# Antibody Fv variants against a Leptospira DUF507 family protein

Target, a DUF507 family protein from Leptospira: MQMKLIQESKAILVQNLHLTNEDAIAVISKAIKKELTIRKTTLELLEISTLSERTSFVRAVVKHVKDQVMENPEWRSNQVERYIEKFYQTLHKIMNPDPER

Starting Fv, with the heavy and light chains each numbered sequentially: VH: EVQLVQSGAEVKKPGASVKVSCKASGYLFTGYRMHWVRQAPGQGLEWIGYIFAIYGTATYRRKFQGRVTMTADTSTSTVYMELSSLRSEDTAVYYCARTNDDSNALGYWGQGTLVTVSS VL: DVQVTQSPSSLSASVGDRVTITCRSSQSLLDIFGINLLSWYLHKPGKAPQLLIYEASNRASGVPDRFSGSGSGTDFTLTISSLQPEDFATYYCQQEMSKPYTFGQGTKVEIK

The two are predicted to dock like this:
């Protein structure tokens, strides 16, 4: 699950914000680990949780990614909010593959 | 098929408030910012601000700060824009607009809501 | 605030004419990745605005080939290669480089 979140979402950071592949993986991994630690949970437990809980997790991870991007002048773009939206859309889809709920 | 459907026309007196709604469908509502743009008679387009559905927070053009409030209701996929202390120069067509998928440009627009402020 | 100014404010043209409209910005619209944050819209009375061009030169979905955008930095051009009856409208540029995201004053294209 963590590898899928990283591999499928890193393209947004690499292609649009021009992070290296290594930096994109590190930024996303750090954000996920930070939020799992705060919530004292695992991705496996989140998979069987509610839509509301998974969405809340995604929003928090996205915020941690935005904070890291905004701290680095080389990644700070006038379009950062747009790419953060695309990143949220991607993670939300991975965490919630059946939107019929 | 992205659709943005706005509430109907309004007539107000100076000093009143107006609340315009914009109901969204056909996309992940929380995944996109919603902008508001107006056009007064004989004038060009004027950007008012936007709301981030992700964060529930808004950014307003300074001239509207203190008079405008934007809110989102995720349960109904509806954005609201409230403008208070209305003046005659606030007479305009008000549009909600969503960014397109490929940029910050505004690819999807509501049909517009005419707000008339007259004494 | 970044200001964008269009020229001309209005023009008269015939069907089939080549039309050019310019948009000049008070600041560069070229971001750190080399993307020009400038868009063009078409607006007719009683209708919602329609996006024509985004990021200076990309046509939006469903926009005919006769519309093209060019320019970089502070100077941008919208070109209509062969004006059609449905193209009589007011055209706006908008910058997305810096909040507030300002529009040009508009260019009205009228039938001659």
């Amino acid at each position: 699950m963590q590898m899928k979140l990283i591999q499928e979402s890193k393209a947004i950071l690499v292609q649009n914000l021009h992070l290296t592949n290594e930096d994109a993986i590190a930024v996303i991994s750090k954000a996920i680990k930070k939020e799992l630690t705060i919530r004292k949970t695992t991705l496996e437990l989140l998979e069987i949780s509610t839509l509301s809980e998974r969405t809340s997790f995604v929003r928090a991870v996205v915020k941690h990614v935005k904070d890291q991007v905004m701290e680095n002048p080389e990644w700070r773009s006038n379009q950062v909010e747009r790419y953060i939206e695309k990143f949220y859309q991607t993670l939300h889809k991975i965490m919630n593959p059946d939107p019929e709920r | 098929e992205v659709q943005l459907v706005q509430s109907g026309a309004e007539v107000k007196k100076p000093g009143a408030s107006v609340k315009v709604s914009c109901k969204a469908s056909g996309y992940l509502f929380t995944g996109y910012r919603m902008h508001w743009v107006r056009q007064a008679p004989g004038q060009g387009l004027e950007w008012i601000g936007y709301i981030f559905a992700i964060y529930g927070t808004a950014t307003y053009r300074r001239k509207f700060q203190g008079r405008v409030t934007m809110t989102a209701d995720t349960s109904t996929s509806t954005v609201y824009m409230e403008l208070s202390s209305l003046r005659s120069e606030d007479t305009a067509v008000y549009y909600c607009a969503r960014t397109n998928d490929d940029s910050n440009a505004l690819g999807y627009w509501g049909q517009g809501t005419l707000v008339t402020v007259s004494s | 605030d970044v200001q964008v100014t269009q020229s001309p404010s209005s023009l008269s043209a015939s069907v089939g004419d080549r039309v050019t409209i310019t948009c000049r910005s008070s600041q560069s619209l070229l971001d750190i990745f080399g993307i020009n944050l400038l868009s063009w819209y078409l607006h007719k009375p009683g209708k919602a605005p329609q996006l024509l061009i985004y990021e200076a030169s990309n046509r939006a979905s469903g926009v005919p080939d006769r519309f093209s955008g060019s320019g970089s930095g502070t100077d941008f051009t919208l070109t209509i290669s062969s004006l059609q009856p449905e193209d009589f409208a007011t055209y706006y540029c908008q910058q997305e480089m810096s909040k507030p995201y300002t529009f040009g004053q508009g260019t009205k294209v009228e039938i001659k």

All structures here are computer models, and all effects on binding are predicted from them, not measured.

## Design 1: heavy G31F/light F33Y

With heavy G31F/light F33Y, predicted binding deteriorates sharply relative to the starting Fv. Heavy G31 originally makes a backbone hydrogen bond to target Q89, while light F33 rests against target L17, H18 and S77. The variant cannot be placed reliably, so its contacts are unknown. A phenyl ring may not fit where glycine sits, but the two mutations cannot be separated. The starting Fv remains the current lead.

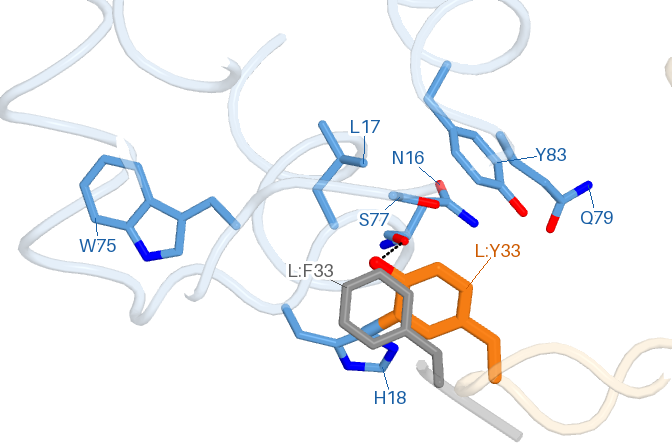
Light F33Y is shown with the old side chain in gray, the new one in orange, and target residues including L17, H18 and S77 in blue. Here and below, any dashes link polar atoms that lie close in one sampled model; some don't hold up in repeat predictions, and the text doesn't count them.

## Design 2: heavy R33N

Heavy R33N is predicted to weaken binding greatly. The arginine lies against target E81 and E85, making both a salt bridge and a backbone hydrogen bond with E85. Asparagine is shorter and neutral, so losing the charge pairing at this acidic patch is a likely cause, although the variant gives no dependable structure to inspect. The current lead keeps arginine.

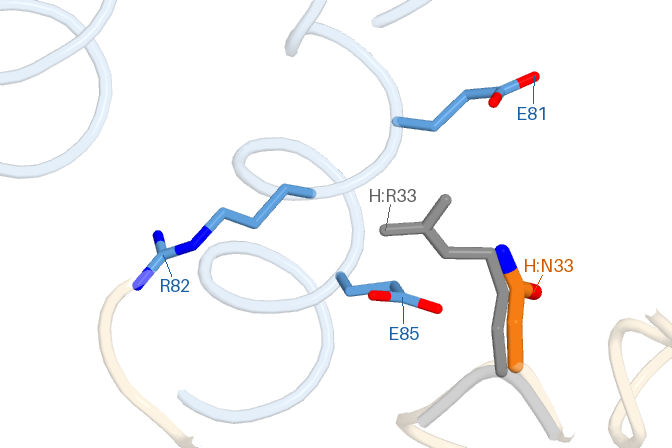
Heavy R33N is overlaid on the earlier design's pose, beside target E81, R82 and E85.

## Design 3: heavy D101E

Given heavy D101E, the model expects essentially unaltered binding. Aspartate only grazes target R82, and glutamate finds no stable partner. Lengthening this acidic side chain apparently has little to gain or lose, and the mutation is not kept.

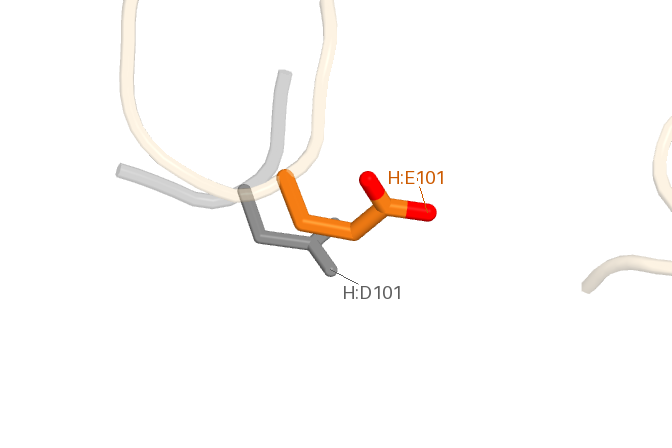
Heavy D101E is shown with no target residue close enough to draw.

## Design 4: heavy S103Y

For heavy S103Y, predicted binding stays about level with the current lead. Serine brushes target Q79 and R82, and tyrosine only brushes R82. A larger side chain generally needs a surface to settle against, and this ring seems to find none. Serine stays.

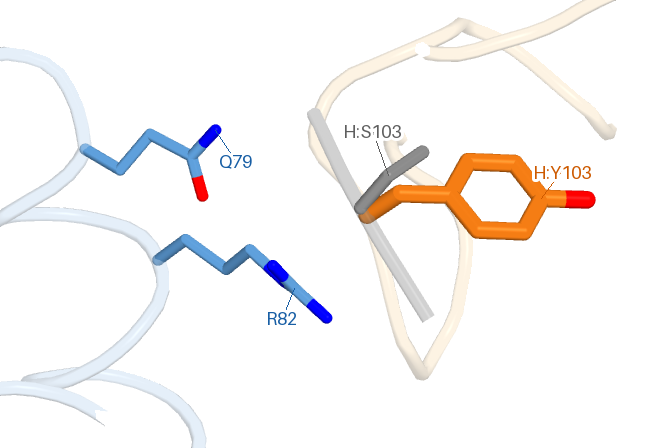
Heavy S103Y is shown near target Q79 and R82.

## Design 5: heavy Y55F

Heavy Y55F is predicted to strengthen binding. Tyrosine makes only glancing contact with target R59, V62, K66 and I84. Phenylalanine packs against V62, K63, K66 and I84, and neighbouring heavy I54 also gains contact with target I84.

Valine, isoleucine and the hydrocarbon stems of lysines offer a largely nonpolar surface. Burying a hydroxyl without a partner is costly, so removing it probably lets the ring sit closer. This design becomes the current lead.

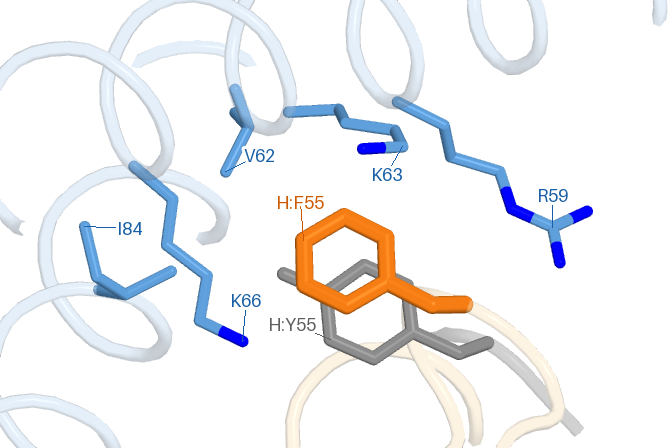
Heavy Y55F is shown among target R59, V62, K63, K66 and I84.

## Design 6: heavy T30L

Given heavy T30L, the model expects improved binding. Threonine touches target Y88 and hydrogen-bonds to it. Leucine gives up that bond but packs against both Y88 and R59, while heavy L28 gains contact with target Q89. The broader packing plausibly outweighs a hydrogen bond that water could also supply. Heavy L30 joins F55 in the current lead.

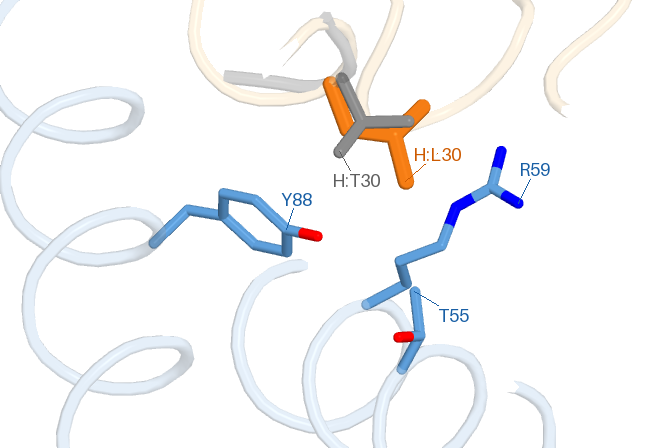
Heavy T30L is shown beside target T55, R59 and Y88.

## Design 7: heavy G31N/D102Y

With heavy G31N/D102Y, predicted binding falls far below that of the current lead. Heavy N31 keeps the backbone bond to target Q89 and adds packing against Y88 and Q89, but heavy L28 loses its hold on target Y88, Q89 and H92. Heavy Y102 preserves aspartate's backbone bond to target R82.

A side chain at heavy 31 may displace the surrounding loop, which would also fit design 1, though neither design isolates that position. Both mutations are dropped.

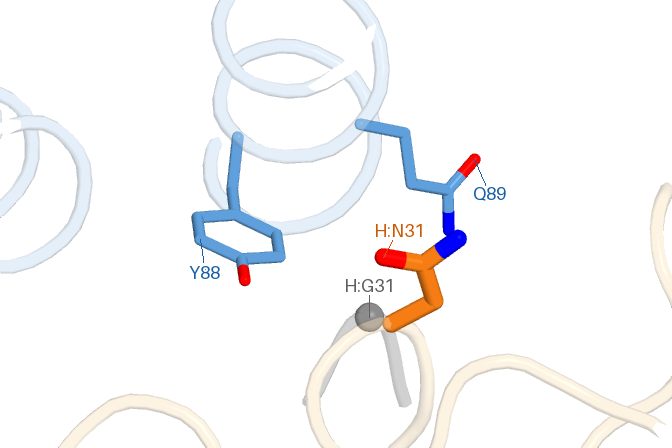
Heavy G31N is shown with target Y88 and Q89.

## Design 8: heavy L28F/F52L

Heavy L28F/F52L is predicted to weaken binding. At heavy 28, either residue meets target Y88, Q89 and H92. Heavy F52, however, spans target K66, E81, I84 and E85, whereas leucine reaches only E81. Heavy A53 also loses its backbone bond to target R59, and heavy I54 loses contact with target I84 and E85. These losses suggest that the ring at 52 supports the CDR-H2 loop, although L28F may contribute too. Neither is kept.

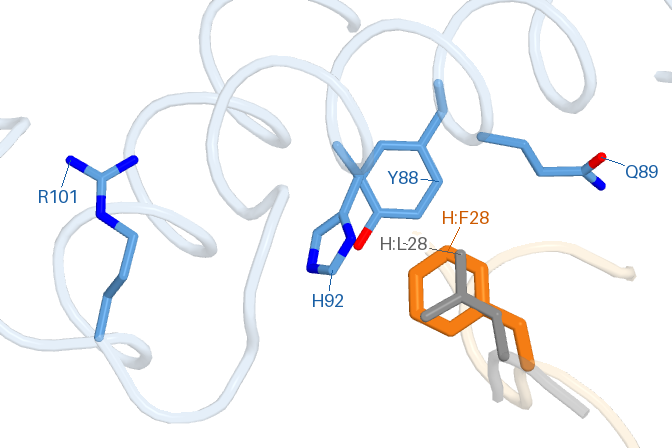
Heavy L28F is shown near target Y88, Q89, H92 and R101.

## Design 9: heavy S103G

Given heavy S103G, expected binding is about the same. Glycine, like serine, only skims target Q79 and R82. Heavy D102 loses its backbone bond to R82 at no evident cost. Together with design 4, this suggests that side-chain size matters little here. The current lead stands.

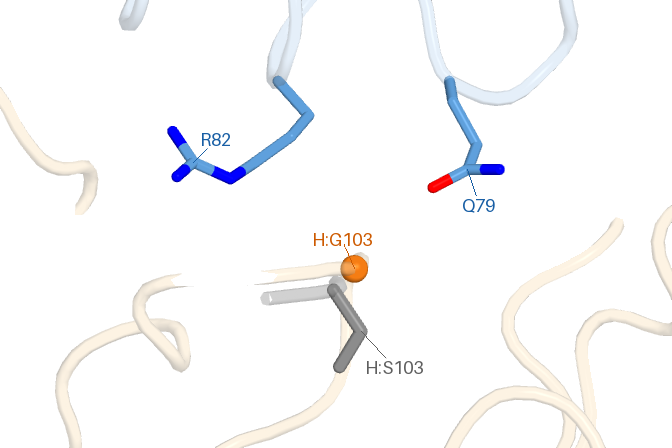
Heavy S103G is shown beside target Q79 and R82.

## Design 10: heavy D101I

With heavy D101I, predicted binding persists largely unchanged. Both residues make only marginal contact with target R82, which may be why even exchanging a charge for a hydrocarbon has little effect. Aspartate is retained.

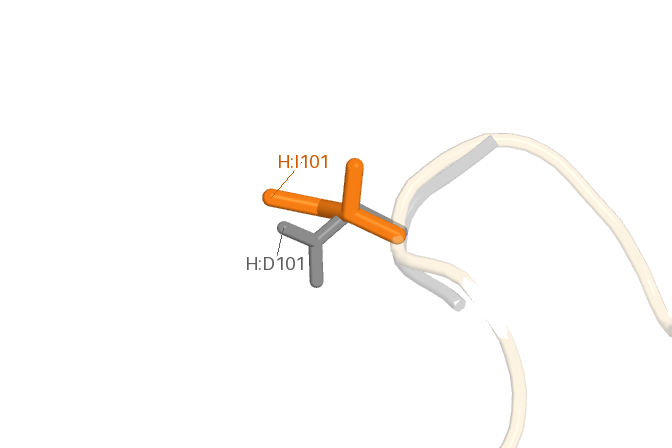
Heavy D101I is shown without target residues, as none lies near enough.

## Design 11: heavy Y32K/I54N

Heavy Y32K/I54N is predicted to weaken binding severely. In the current lead, heavy Y32 rests on target Q89, while heavy I54 packs against target R59, I84, E85 and Y88 and makes a backbone bond to R59. No trustworthy arrangement emerges for the variant. Replacing two packing side chains with charged or polar ones probably undermines this region, but the share of each is unknown. Both are discarded.

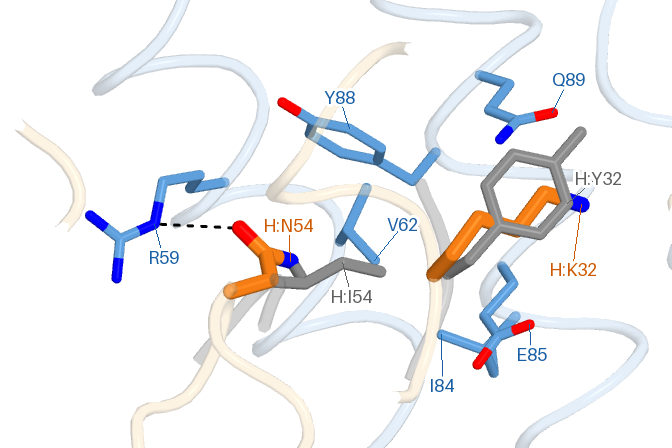
Heavy Y32K/I54N is shown with target R59, V62, I84, E85, Y88 and Q89.

## Design 12: heavy L30I/F55Y

Given heavy L30I/F55Y, the model expects greatly diminished binding. Heavy I30 keeps target Y88 but loses R59, and heavy I54 also stops packing against R59. Heavy Y55 keeps target K63 and K66 but loses the nonpolar V62 and I84.

Design 5 already suggests a cost for the hydroxyl. Isoleucine branches nearer the backbone than leucine and may fit less well, though it is not tested alone. The current lead is unchanged.

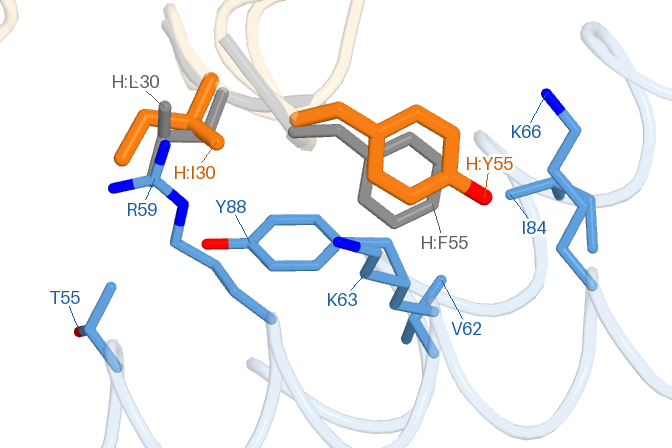
Heavy L30I/F55Y is shown among target residues including R59, V62, K63, K66, I84 and Y88.

## Design 13: light F33N/M97F

With light F33N/M97F, predicted binding improves over the current lead. Light F33 lies against target H18 and S77. Asparagine gives up S77 but keeps the H18 contact, and it hydrogen-bonds to H18 and the backbone of target N16. Light F97, like methionine, packs against target N78 and makes a backbone bond to it. Elsewhere, light D31 gains a hydrogen bond to target Q79, and heavy D101 a backbone bond to target K86.

An amide plausibly suits this polar patch better than a phenyl ring, but the gain can be credited only to the pair. Both mutations enter the current lead.

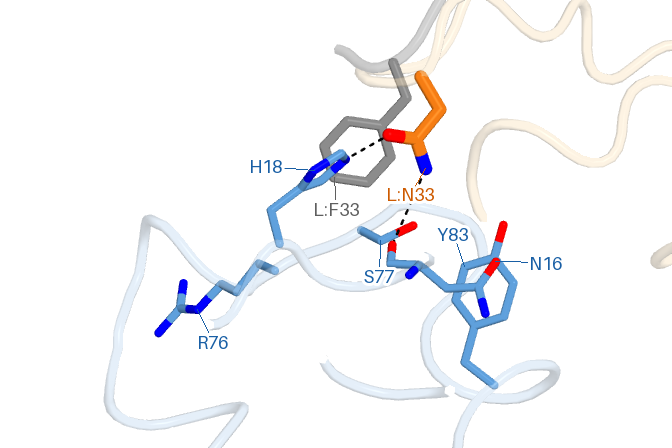
Light F33N is shown near target N16, H18, R76, S77 and Y83.

## Design 14: heavy D101E

In this new background, heavy D101E is predicted to leave binding about unchanged. The backbone bond to target K86 gives way to faint contact with R82 and K86, while light E55 gains a salt bridge to target R82. The changes may offset each other. Aspartate stays.

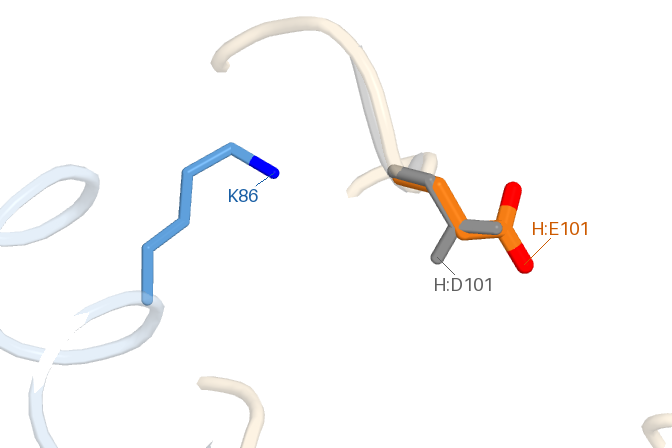
Heavy D101E is shown beside target K86.

## Design 15: heavy T99N

Given heavy T99N, the model expects similar binding. Both residues scarcely reach target E85. As in design 9, heavy D102 loses its backbone bond to target R82, suggesting that this bond contributes little. The mutation is not adopted.

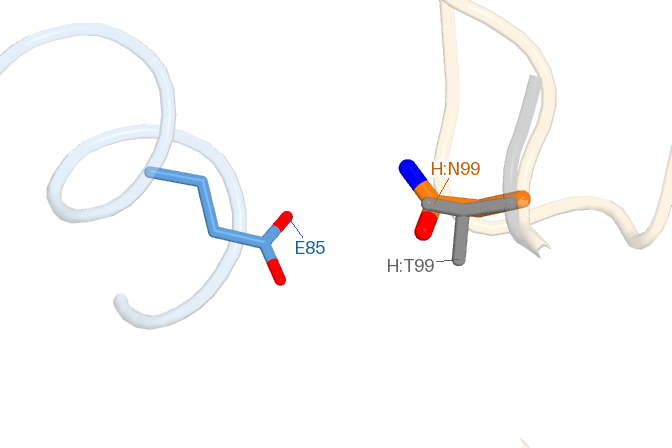
Heavy T99N is shown near target E85.

## Design 16: heavy D102E

With heavy D102E, predicted binding holds roughly steady. Either acid makes a backbone bond to target R82, an interaction that need not depend on side-chain length. Heavy D101 gains a backbone bond to R82 as well, with no apparent benefit. The current lead is retained.

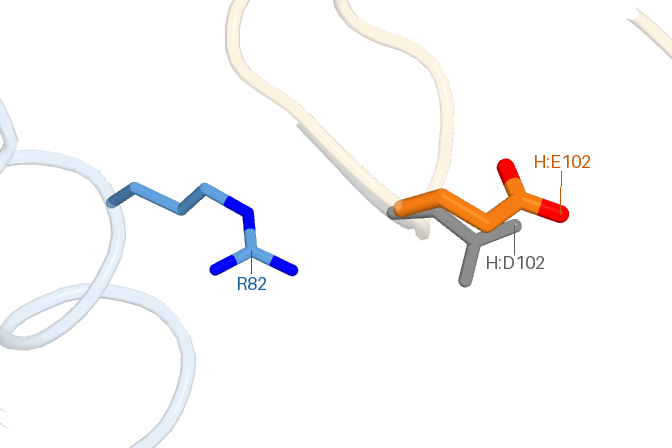
Heavy D102E is shown with target R82.

## The final design

The best design overall is design 13, which carries heavy T30L/Y55F and light F33N/M97F. Its predicted binding is far better than that of the starting Fv, and its interface is modelled with confidence.

Final sequence: VH: EVQLVQSGAEVKKPGASVKVSCKASGYLFLGYRMHWVRQAPGQGLEWIGYIFAIFGTATYRRKFQGRVTMTADTSTSTVYMELSSLRSEDTAVYYCARTNDDSNALGYWGQGTLVTVSS VL: DVQVTQSPSSLSASVGDRVTITCRSSQSLLDINGINLLSWYLHKPGKAPQLLIYEASNRASGVPDRFSGSGSGTDFTLTISSLQPEDFATYYCQQEFSKPYTFGQGTKVEIK

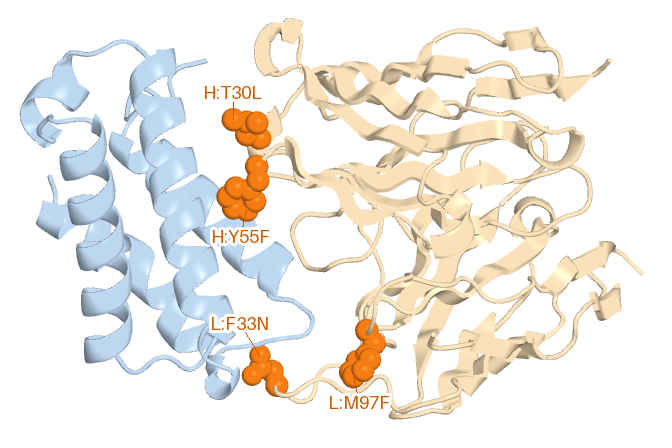
The whole final complex is shown with the target in pale blue, the binder in pale orange, and side chains that differ from the start as orange spheres.

## What this target wants from a binder

The predictions favor nonpolar heavy-chain packing against the target's helices: leucine at heavy 30 for target R59 and Y88, and phenylalanine at heavy 55 for the surface around target V62 and I84. They also favor arginine at heavy 33, facing acidic target E81 and E85.

Evidence from paired mutations is less direct. It supports keeping glycine at heavy 31, aromatic rings at heavy 32 and 52, and isoleucine at heavy 54. It also supports a hydrogen-bonding asparagine at light 33, near target N16 and H18, together with phenylalanine at light 97, against target N78.

The models argue against removing the charge at heavy 33 or adding a hydroxyl at heavy 55, and more tentatively against bulk at heavy 31, a smaller residue at heavy 52 or a polar one at heavy 54. The single mutations tried at heavy 99 and 101 to 103 in CDR-H3 make little predicted difference.